Redesigning a nanobody against a PAAR domain-containing protein from Cupriavidus

The target is a PAAR domain-containing protein from Cupriavidus, with the sequence: MKSPIRLGDALEYGGQVTSASPTMKFMSRPLARKGDSALCARHGSTTIAEGNGAFPDQDGRPVAMHHHRCACGCRLISSLQNVHIA

The starting nanobody, numbered sequentially along its chain, is: QVQLQESGGGLVQPGGSLRLSCAASGTSIRLNTMGWYRQAPGKERELVASIFGGNNPAYAESVEGRFTISRDNVKNTLYLQMNSLKPEDTAMYYCRDELRDSWGQGTQVTVSS

All structures and changes in binding described here come from computational prediction, and none has been measured in the laboratory.

The first candidate carries E98W, and its predicted binding is a large regression from that of the parent, the best design so far. In the parent, E98 of the binder's CDR3 forms a hydrogen bond to the backbone of target M27. With tryptophan there, the binder cannot be placed reliably on the target. A bulky indole may be unable to replace the smaller polar group against this loop.

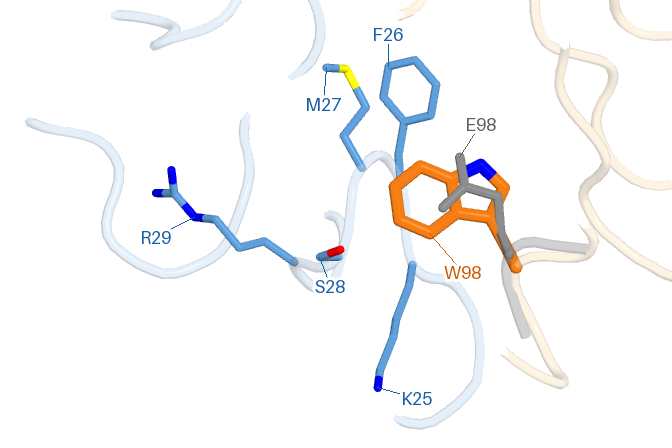
E98W is laid onto the parent's pose near target residues K25 to R29, with the old side chain gray, the new one orange and the target's residues blue. Here and below, any dashes link polar atoms that lie close in one sampled model; the discussion ignores those that don't recur across predictions.

The modelled interaction of the E98H variant loses a great deal of strength against the parent. Histidine is smaller than tryptophan and can form hydrogen bonds, yet it too leaves the binding arrangement uncertain. This suggests that the site beside target M27 prefers the reach or charge of glutamate to a ring.

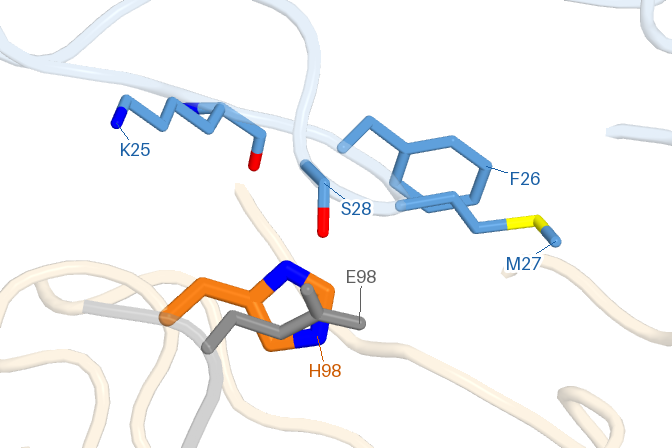
E98H is shown with target residues K25, F26, M27 and S28.

The affinity of N56I+P57A is estimated to be close to that of the parent. In the binder's CDR2, I56 still lies against target F55 but lacks the hydrogen bond that N56 makes to the backbone of target A54. Binder A57 keeps the backbone hydrogen bond to target A86 while giving up proline's packing there. Binder F52 also loses contact with target I85, and binder E61 and E64 lose some of their hold on target H84. The contacts do not explain why these losses cost so little. Neither substitution is carried forward.

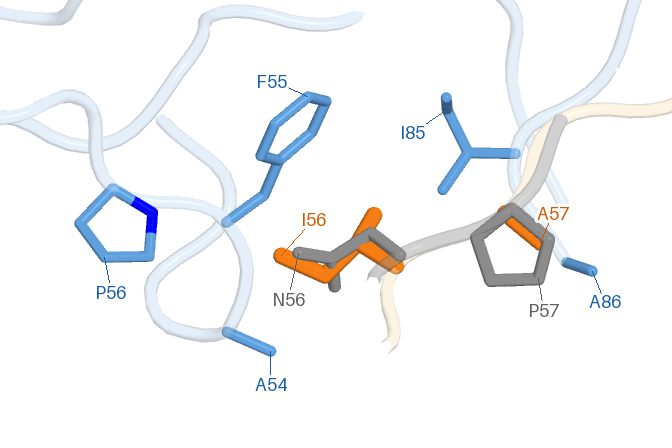
N56I+P57A is shown with target residues A54, F55, I85 and A86.

In the prediction, A58W+E98L lowers affinity sharply. The parent's small A58, in CDR2, rests against target I85, while its E98 bonds to target M27. The variant yields no trustworthy complex. Tryptophan could crowd the interface, and leucine has no side-chain hydrogen bond to offer, but the two effects cannot be separated.

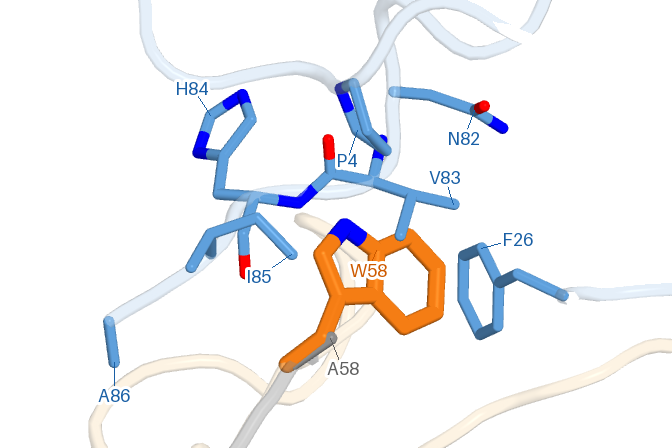
A58W is laid onto the parent's pose among target residues P4, F26, V83 and I85.

Introducing S50L+F52M brings a steep decline in predicted binding. In the parent's CDR2, S50 touches target F26, and F52 sits in a hydrophobic patch formed by target M24, F26, L31, F55 and I85. The variant has no dependable binding geometry. Both new side chains are hydrophobic, so the patch probably demands a particular shape as well as a nonpolar partner.

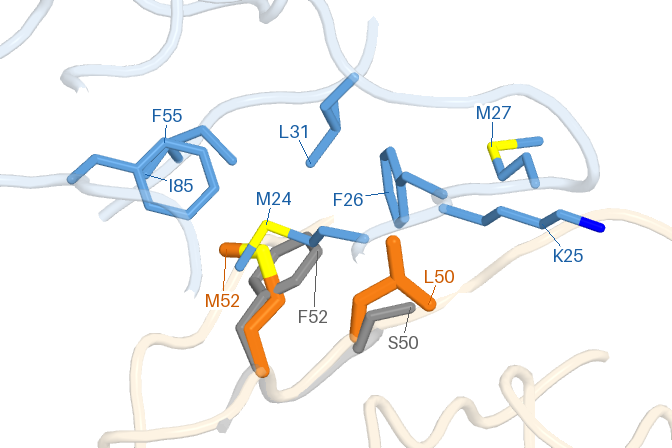
S50L+F52M is laid onto the parent's pose beside target residues M24, F26, L31, F55 and I85.

The Y59T variant is expected to be a much weaker binder than the parent. At this CDR2 position, both residues form a backbone hydrogen bond with H84, in a strand of the target. Threonine, however, loses the tyrosine's packing against target A86, and the hydrogen bond from binder E61 to target H84 disappears. Backbone pairing alone appears insufficient here, and the aromatic ring probably helps to support it.

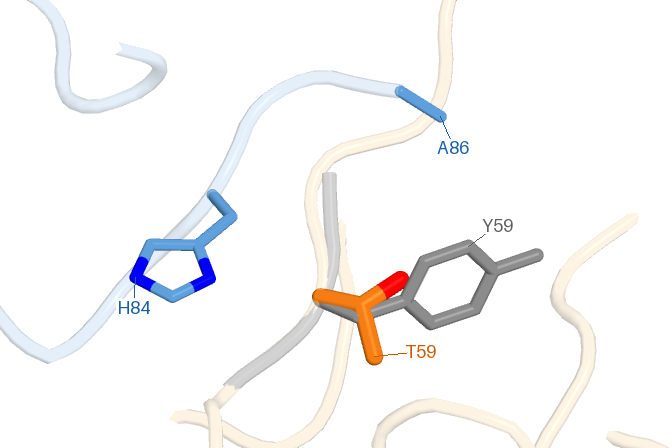
Y59T is shown with target residues H84 and A86.

For P57T, computed binding shows a large regression from the parent. Binder P57 both pairs with the backbone of target A86 and lies against that residue, whereas the threonine variant cannot be positioned with any certainty. Alanine was tolerated here alongside N56I, so the loss of proline is an incomplete explanation. The branched, polar side chain of threonine may be the difficulty.

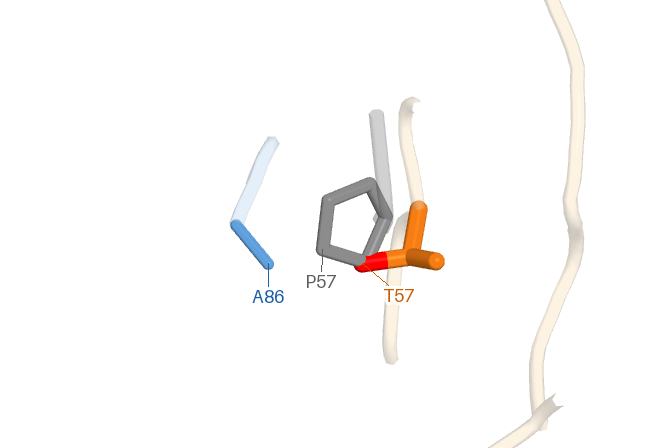
P57T is shown beside target residue A86.

The interaction made by the F52W variant is predicted to lose much of the parent's strength. No reliable complex emerges to show where the indole would go. Since tryptophan preserves aromatic character, a reasonable inference is that the patch around target F26, F55 and I85 fits a phenyl ring and accommodates a larger one poorly.

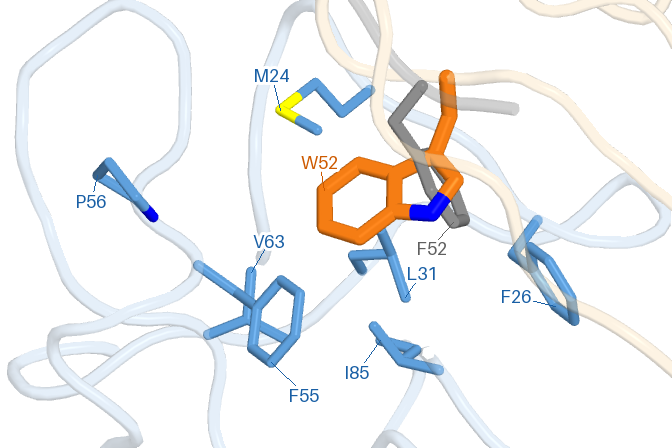
F52W is shown among target residues M24, F26, L31, F55 and I85.

The affinity of T33F+N56R is estimated to be far lower than that of the parent. Binder T33, in CDR1, only grazes target K25, while binder N56 engages target A54 and F55. Both substitutions add bulk, and arginine adds a positive charge. The variant's placement is too uncertain to show which change is responsible.

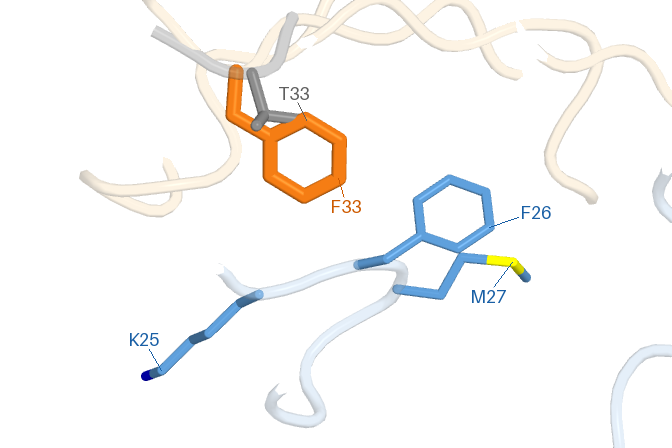
T33F is laid onto the parent's pose near target residues K25, F26 and M27.

In the prediction, Y59F+L99M raises affinity. Binder F59 retains both the backbone hydrogen bond to target H84 and the packing against target A86, so the tyrosine hydroxyl seems dispensable. In CDR3, L99 has no consistent contact with the target, whereas the longer, more flexible M99 just reaches target T23. These small differences do not clearly explain the gain, and neither substitution can take sole credit. Both are carried forward in the new parent.

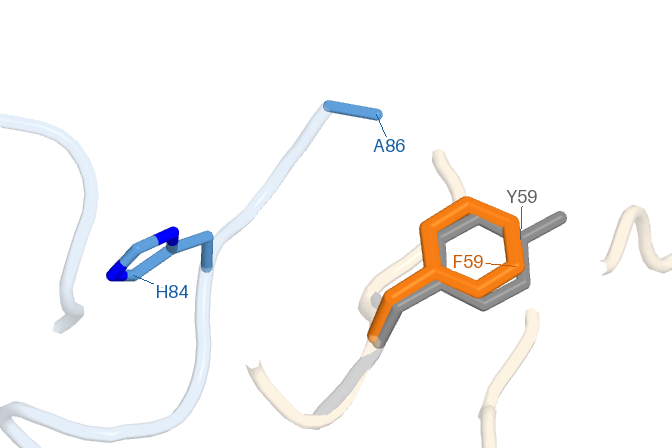
Y59F is shown with target residues H84 and A86.

Introducing F59W into this parent gives a large decline in modelled binding. Binder W59 keeps the backbone hydrogen bond and extends its packing from target A86 to H84 and I85. Binder A58 gains contact with target F26, while binder E64 stops packing against target H84. The added contacts do not account for the decline, although the larger ring may disturb the fit along the target strand.

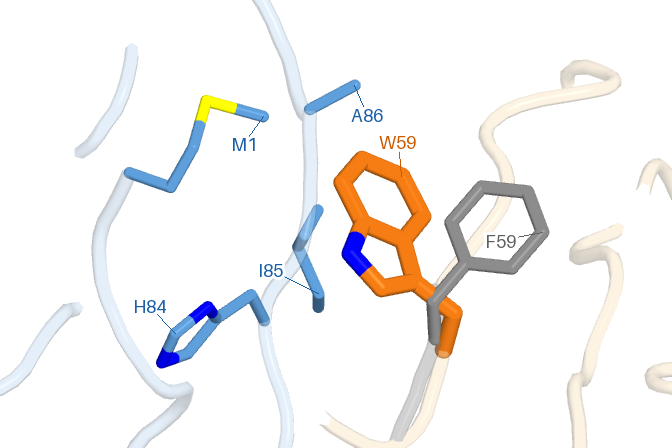
F59W is shown with target residues M1, H84, I85 and A86.

The N56P variant is predicted to be a stronger binder than the parent. Proline gives up the hydrogen bond to target A54 but lies against target I85 as well as F55. The neighbouring binder residue, N55, now contacts target F55 and bonds to the backbone of the target's own P56, although binder F52 loses contact with target M24. Isoleucine brought no gain here when paired with P57A, which suggests that proline helps by shaping the CDR2 loop, beyond simply being nonpolar. N56P joins Y59F+L99M in the parent.

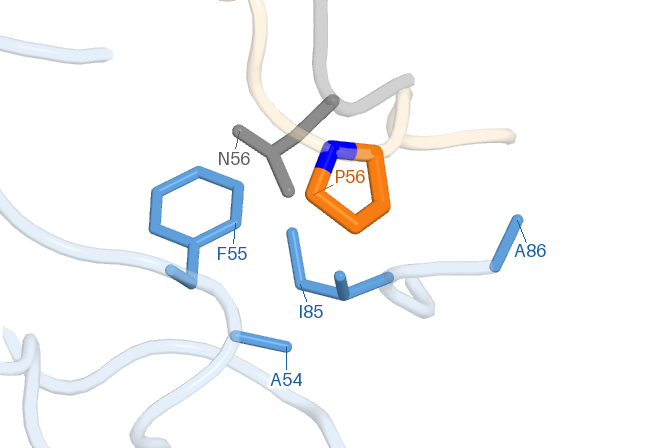
N56P is shown with target residues A54, F55, I85 and A86.

For L31N+F52Y, predicted binding falls far below that of the parent. In the binder's CDR1, L31 brushes target Q58, and N31 makes no lasting contact. Binder Y52 meets target M24 and Q58 in place of F26, F55 and I85. Binder Y37 gains contacts with target M27, as does binder A58 with target F26, but binder E98 loses its hold on both. The hydroxyl may be unwelcome in the hydrophobic patch, although the effect of F52Y is not isolated.

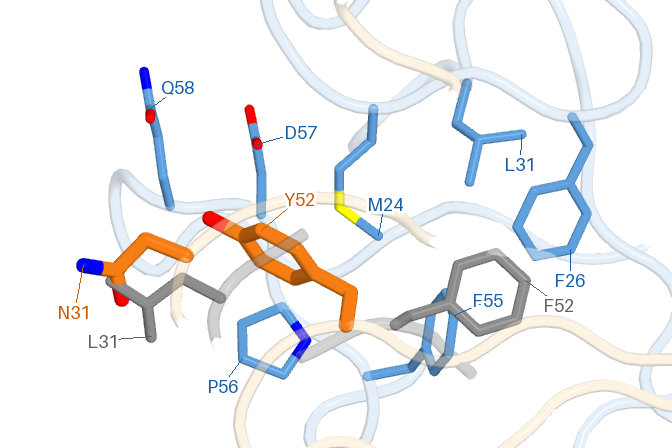
L31N+F52Y is shown with target residues M24, F26, F55 and Q58.

The modelled interaction of A58L+F59Y is much weaker than the parent's. Where binder A58 makes only light contact, L58 presses against target P4, F26, V83 and I85, and the restored Y59 makes the same contacts as F59. Binder Y37 and F52 gain packing with target M27 and M24, respectively, but binder P56 loses its packing with target F55, as does binder P57 with target A86. Leucine may wedge CDR2 out of position, though restoring the tyrosine could also contribute.

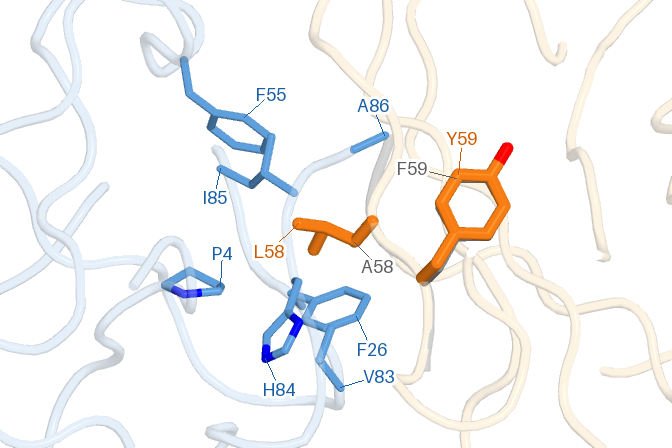
A58L+F59Y is shown with target residues P4, F26 and V83 to A86.

The affinity of P57F+A58S is estimated to be far below that of the parent. This pair replaces the compact proline beside target A86 with a large aromatic residue, and puts a hydroxyl where alanine skims target F26, V83, H84 and I85. Either change could upset this largely nonpolar fit, but there is no credible complex from which to judge.

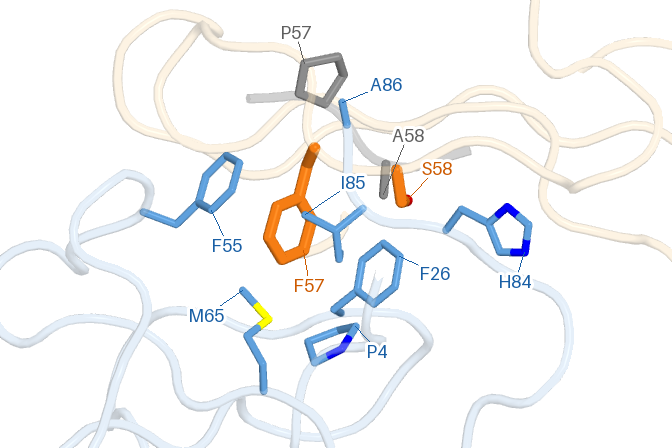
P57F+A58S is shown with target residues F26, F55, H84, I85 and A86.

In the prediction, P56F+E98Y lowers affinity greatly, and the binder's position on the target is unresolved. The pair removes the proline that lies against target F55 and I85, along with the glutamate that contacts target F26 and bonds to M27. The result agrees with the other ring substitutions at binder position 98, but the share due to P56F is unknown. The parent is retained.

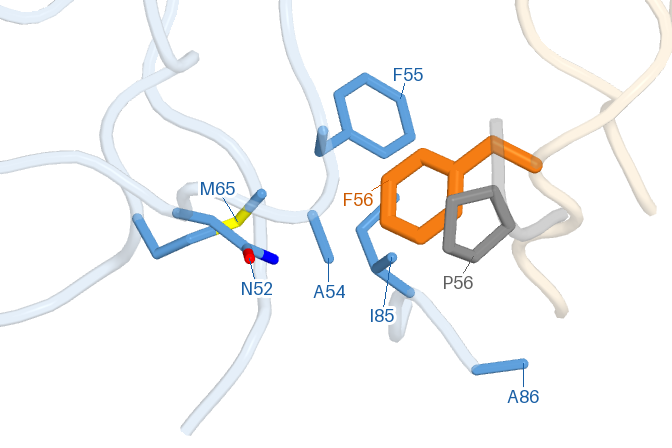
P56F is laid onto the parent's pose near target residues A54, F55, I85 and A86.

The best design overall is N56P+Y59F+L99M, which has a confidently modelled interface and is predicted to bind far better than the starting nanobody. Its sequence is: QVQLQESGGGLVQPGGSLRLSCAASGTSIRLNTMGWYRQAPGKERELVASIFGGNPPAFAESVEGRFTISRDNVKNTLYLQMNSLKPEDTAMYYCRDEMRDSWGQGTQVTVSS

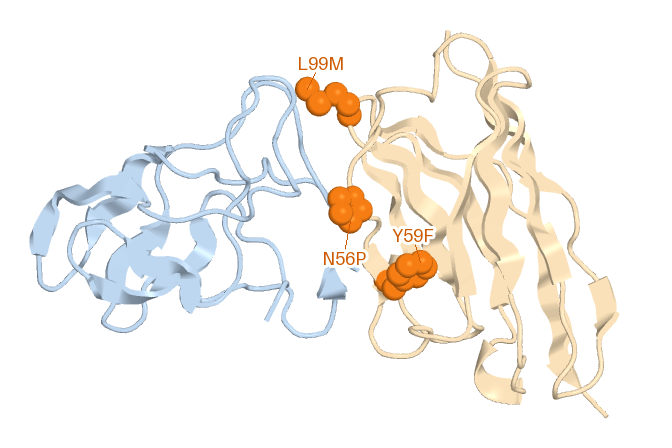
The whole N56P+Y59F+L99M complex is shown with the target pale blue, the binder pale orange and the substituted side chains as orange spheres.

The predictions favor a binder that pairs its backbone with the target's C-terminal segment and covers the adjoining hydrophobic patch. Binder P57, F59 and E61 make backbone hydrogen bonds to target A86, H84 and N82, respectively, supported by binder E64 at target H84. Binder L47, S50, F52 and P56 together cover target F26, M27, F55, V83 and I85, with binder N55 bonding to target P56. From CDR3, R96 bonds to target S28, E98 bonds to the backbone of target M27, and M99 now rests against target T23 and K25.

The favored side chains on the binder are phenylalanine at 52, proline at 56, a compact nonpolar residue at 57, a six-membered aromatic ring at 59 and glutamate at 98. Small residues at 50 and 58 and methionine at 99 also appear suitable, although that evidence comes only from paired substitutions. The predictions argue against tryptophan at 52 or 59, threonine at 57 or 59, and rings at 98. On this target they favor preserving a close fit over adding bulk, even when a larger side chain makes more contacts.